# Designing a minibinder against a bacterial 2Fe-2S ferredoxin-type protein

The starting design is a helical minibinder of 90 residues, and its target is a bacterial protein containing a 2Fe-2S ferredoxin-type domain.

Target sequence: MSPSTSTITLYVNGRPYSIDVQHHWTLLDVLREELDLTGAKRGCDRGECGSCTVLLAGKPVNACQLLAMQIGPRPVITIEGLAGDDGLDTVQQAFLDNDGGQCGFCTPGFVLAARHLLYTNPDPSEEDIRQALAGNLCRCNAYGRIIQSVREAARSAPH

Starting design: GLMDLIKKVLESDEPTELSKKMEEFLLNNEEGRYQFVTRIQFLGMYDLELFRKGAKFLVDTVAKKDKKEAEEFKEQMEIADEALKEYLKQ

The binder's helix 3 runs across the site. Its Y34, V37 and T38 lie against the target's loop around G14, while its F42 and Y46 reach the target helix bearing Y119. Helix 5 sits alongside, touching the target's Y11, G58 and P73, and helix 1 reaches the target's D86 and C-terminal tail.

Each candidate makes one swap in the working design, the best binder so far, and is compared with it. All structures and effects described here are model predictions, untested by experiment.

## 1. L84→Y

With L84→Y, predicted binding to the target moves upward. The leucine, in helix 5, has no steady contact, whereas tyrosine packs on the target's A57 and P75. Its longer reach and flat ring plausibly suit these small nonpolar surfaces. Elsewhere, the binder's R39 gains a salt bridge to the target's D86 and its M45 meets H116, although I79 and A83 lose some packing. This candidate becomes the working design.

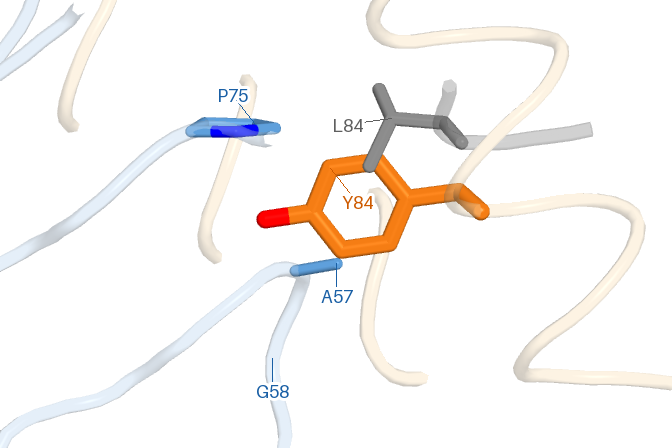
L84→Y beside the target's A57, G58 and P75, with the old side chain in gray, the new one in orange and target residues in blue. Each close-up shows one of several predicted models, with close polar atoms joined by dashes; the text counts only contacts that most of the models share.

## 2. Y34→M

The modeled complex suggests that Y34→M greatly loosens binding. The tyrosine, in helix 3, rests on the target's G14 and R15, a backbone and long side chain well suited to an aromatic ring. With methionine, the model cannot place the binder confidently, so any structural explanation is uncertain. Y34 stays.

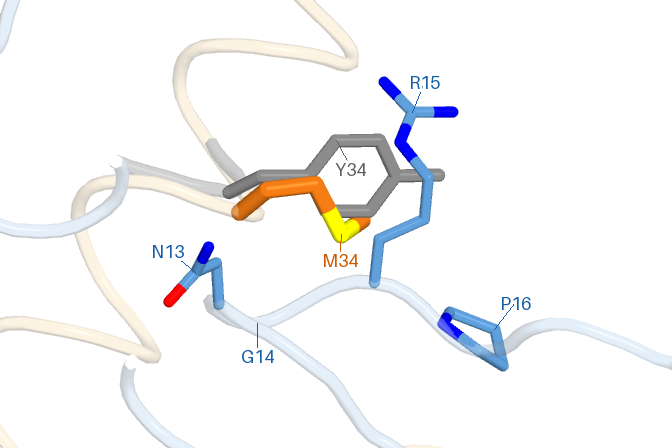
Y34→M with the target's N13, G14, R15 and P16.

## 3. Q35→F

Q35→F likely makes the design a much looser binder. This helix 3 glutamine lies against the target's G84 and hydrogen-bonds to the backbone of D85. Phenylalanine cannot make that bond, which may explain the loss, but the candidate has no reliable pose to inspect. Q35 is kept.

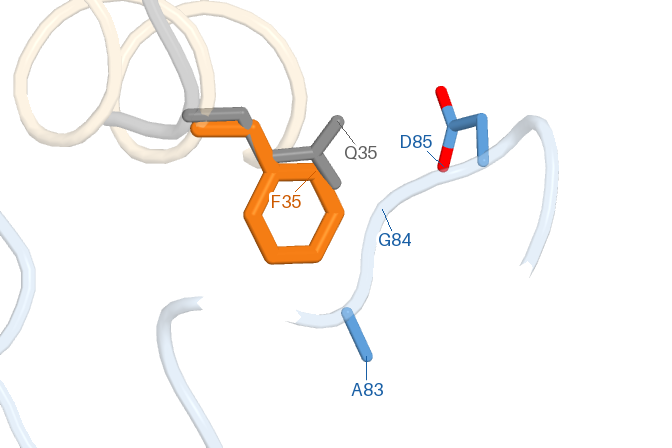
Q35→F with the target's A83, G84 and D85.

## 4. R39→L

The bottom line on R39→L is that predicted binding is about the same. From helix 3, arginine hydrogen-bonds to the backbone of the target's G81 and forms the salt bridge with D86. Leucine merely grazes the target's L82. New packing by the binder's K7, T38 and Y46 may offset this, although its L2 and F42 also lose contacts. The working design keeps R39.

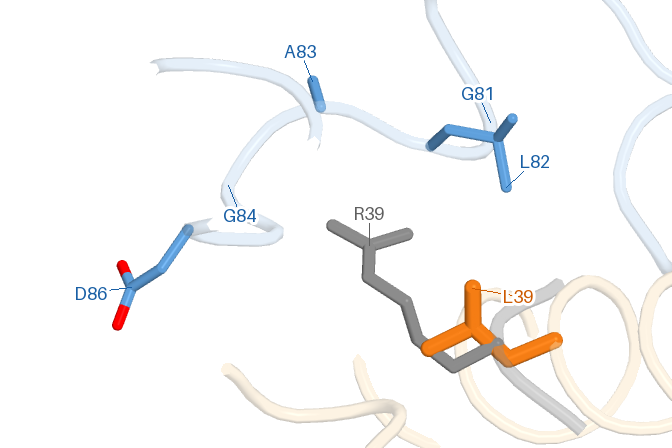
R39→L with the target's G81, L82, A83, G84 and D86.

## 5. M45→I

Under M45→I, predicted binding moves in no clear direction. The methionine, in helix 3, touches the target's G58, H116 and Y119. Isoleucine retains G58 and Y119, while the binder's Y87 slips off G58. Either nonpolar side chain seems adequate, and M45 remains.

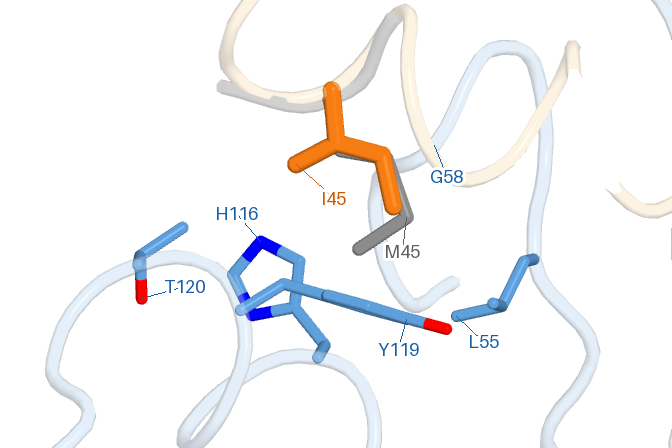
M45→I with the target's L55, G58, H116, Y119 and T120.

## 6. I79→Y

Modeling suggests that I79→Y tightens binding. In the working design, this helix 5 isoleucine touches only the target's P73. Tyrosine keeps that contact and also reaches the target's Y11. Aromatic rings pack well against both proline and other rings, so spanning the two probably accounts for the gain. Y79 joins Y84 in the working design.

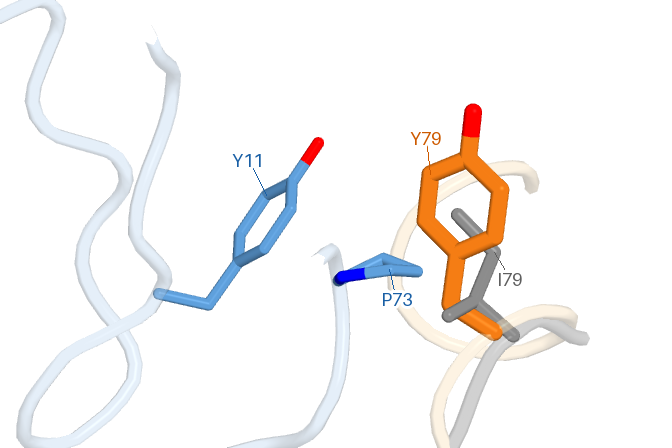
I79→Y with the target's Y11 and P73.

## 7. Y34→A

Y34→A is expected to make a looser binder. The helix 3 tyrosine now covers the target's G14, R15 and P16, and alanine reaches only G14 and R15. Since methionine also fares poorly, the broad ring appears to matter more than nonpolar character alone. The swap is dropped.

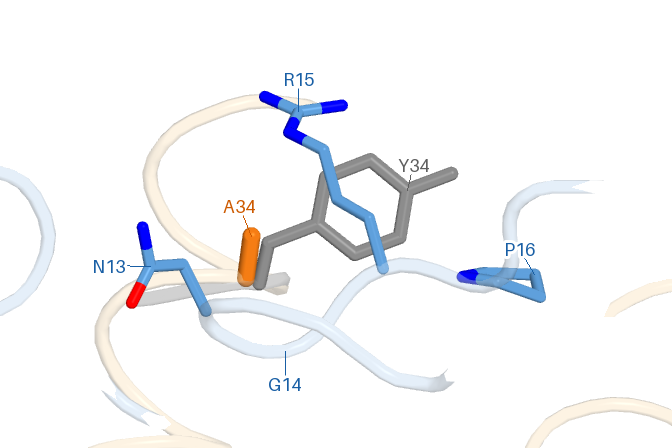
Y34→A with the target's N13, G14, R15 and P16.

## 8. A83→V

For A83→V, the verdict is much poorer predicted binding. The alanine, in helix 5, just brushes the target's A57, R74 and P75. Valine packs on A57 and R74, but the binder's Y34 loses the target's P16, and its Y87 loses a hydrogen bond to H116. A branched side chain in this narrow space may push the binder out of position. A83 is retained.

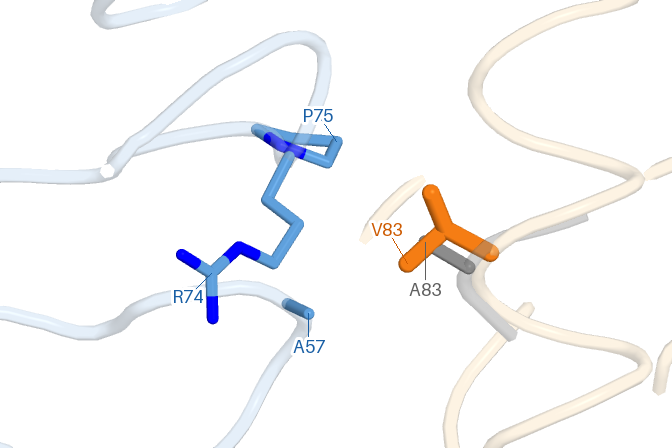
A83→V with the target's A57, R74 and P75.

## 9. F42→Q

F42→Q sends predicted binding upward. The phenylalanine, in helix 3, packs on the target's L55, I77, L82, R115 and Y119. Glutamine contacts only Y119, but hydrogen-bonds to it.

Around the swap, the binder's L2, T38 and M45 gain packing on the target's D86, G81 and L55, respectively, while its M3, N29 and R39 lose contacts. A slimmer, polar side chain may both satisfy Y119 and let its neighbors settle closer. Q42 is carried forward with Y79 and Y84.

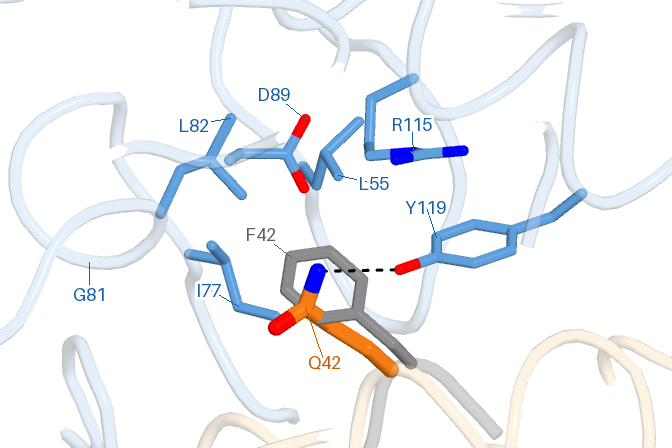
F42→Q with target residues including L55, I77, L82, R115 and Y119.

## 10. Y34→A

The modeled complex indicates that Y34→A, now made alongside Q42, loosens binding. Of the target's G14, R15 and P16, all covered by tyrosine, alanine touches only R15. The repeated result supports the inference that this surface needs the ring, and Y34 stays.

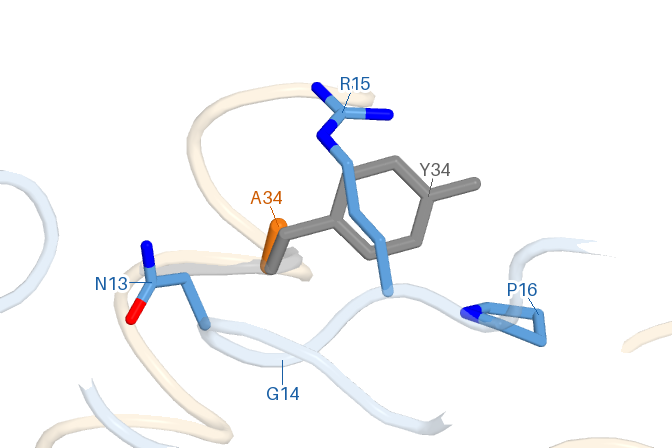
Y34→A in the Q42 design, with the target's N13, G14, R15 and P16.

## 11. Q76→R

Q76→R probably yields a far looser binder. In helix 5, both residues pack on the target's Y11 and hydrogen-bond to the backbone of G14. The binder's T38 loses its packing on G81, but that hardly explains so large a drop. Added positive charge near the target's R15 is one possible cause. Q76 is kept.

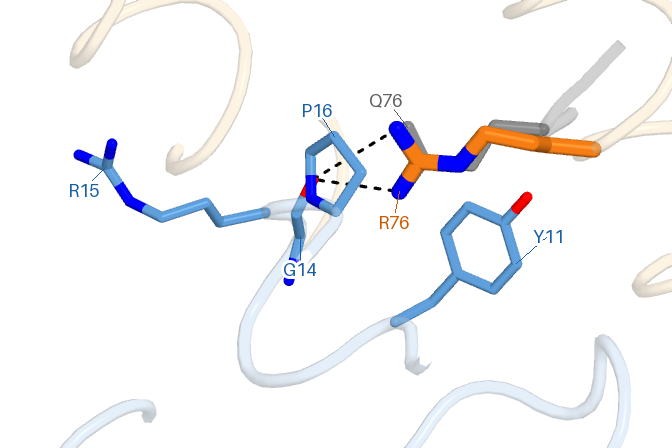
Q76→R with the target's Y11, G14, R15 and P16.

## 12. Q41→H

The net result of Q41→H is much poorer computed binding. Glutamine and histidine both pack on the target's P75, but nearby in helix 3, T38 loses the target's I77 and R39 loses its hydrogen bond to G81. The rigid ring may fit less readily than glutamine and shift the helix. The working design is unchanged.

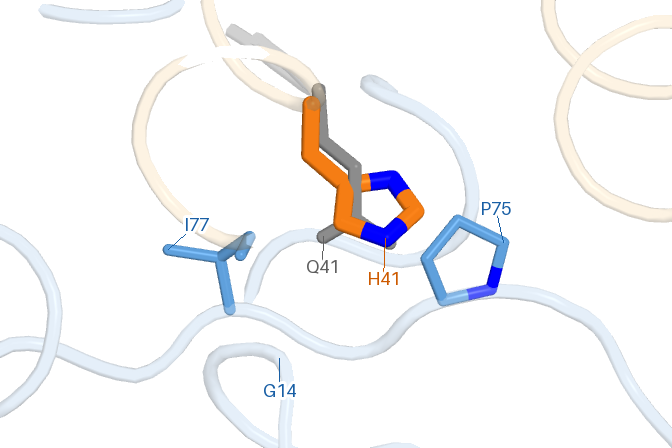
Q41→H with the target's G14, P75 and I77.

## 13. Q42→W

With Q42→W, predicted binding turns sharply downward. Tryptophan packs on the target's I77, L82, R115 and Y119, much as phenylalanine does, but gives up the hydrogen bond to Y119. The binder's L2 and Y46 also lose packing on the target's D86 and H159. Both aromatics trail glutamine, suggesting that bulk here costs more than its extra contacts repay. Q42 remains.

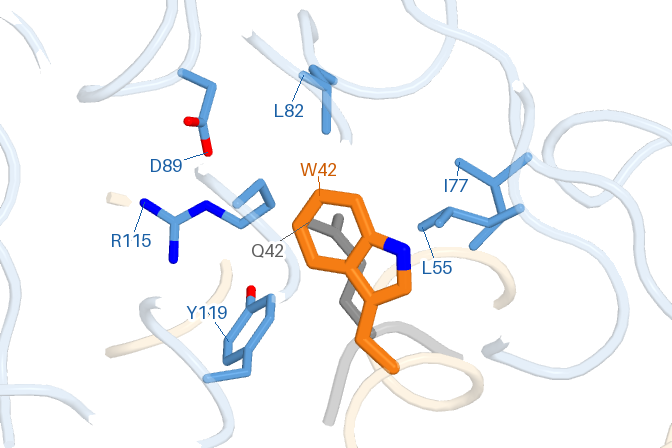
Q42→W with target residues including I77, L82, R115 and Y119.

## 14. F73→Y

The model suggests that F73→Y leaves binding essentially unchanged. Neither ring at this helix 5 position makes steady contact with the target, so the added hydroxyl presumably has no partner there. The swap is not adopted.

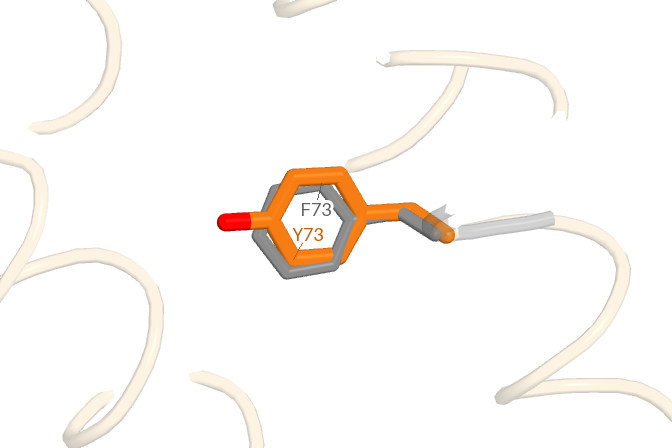
F73→Y, with no target residue close enough to be drawn.

## 15. E11→K

E11→K likely makes the binder neither tighter nor looser. The swap reverses a charge in helix 1, but neither side chain steadily touches the target, which probably explains the indifference. The binder keeps E11.

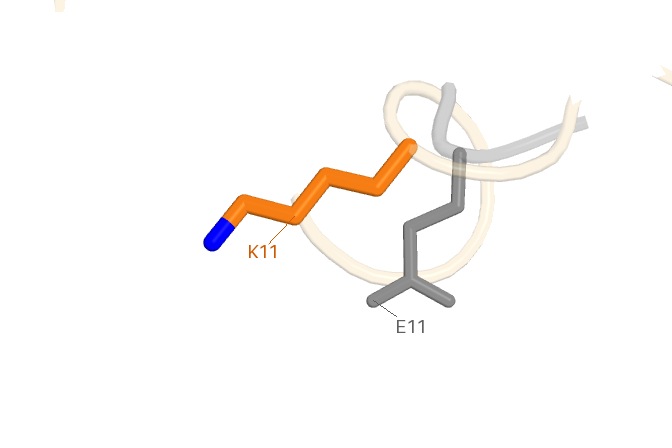
E11→K, with no target residue near enough to show.

## What the target wants from a binder

The best design is candidate 9, carrying F42→Q/I79→Y/L84→Y. Its interface is modeled with confidence, and its predicted binding is far better than that of the starting design.

Final design: GLMDLIKKVLESDEPTELSKKMEEFLLNNEEGRYQFVTRIQQLGMYDLELFRKGAKFLVDTVAKKDKKEAEEFKEQMEYADEAYKEYLKQ

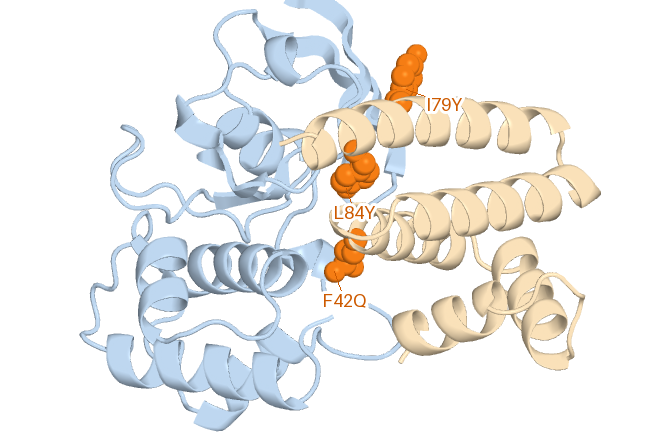
The final complex, with the target in pale blue, the binder in pale orange and the side chains that differ from the start as orange spheres.

The predictions favor an interface carried by helices 3 and 5, with tyrosines on the target's open surfaces: binder position 34 over G14, R15 and P16, position 79 across Y11 and P73, and position 84 against A57 and P75.

They favor glutamine at binder positions 35, 42 and 76, hydrogen-bonding to the target's D85 backbone, Y119 and G14 backbone, respectively, and at position 41, against P75. The binder's T38 also bonds to the backbone of the target's N13 and G14, though no candidate varies it. There is more latitude at position 39, which accepts arginine or leucine, and at 45, which accepts methionine or isoleucine. Positions 11 and 73, away from the interface, tolerate the swaps tried.

The changes to avoid, by these predictions, are removing the ring at 34, putting rings at 35, 41 or 42, placing arginine at 76 and enlarging A83 to valine. Added bulk appears to help where it reaches uncovered target surface, and to hurt where it disturbs neighboring contacts.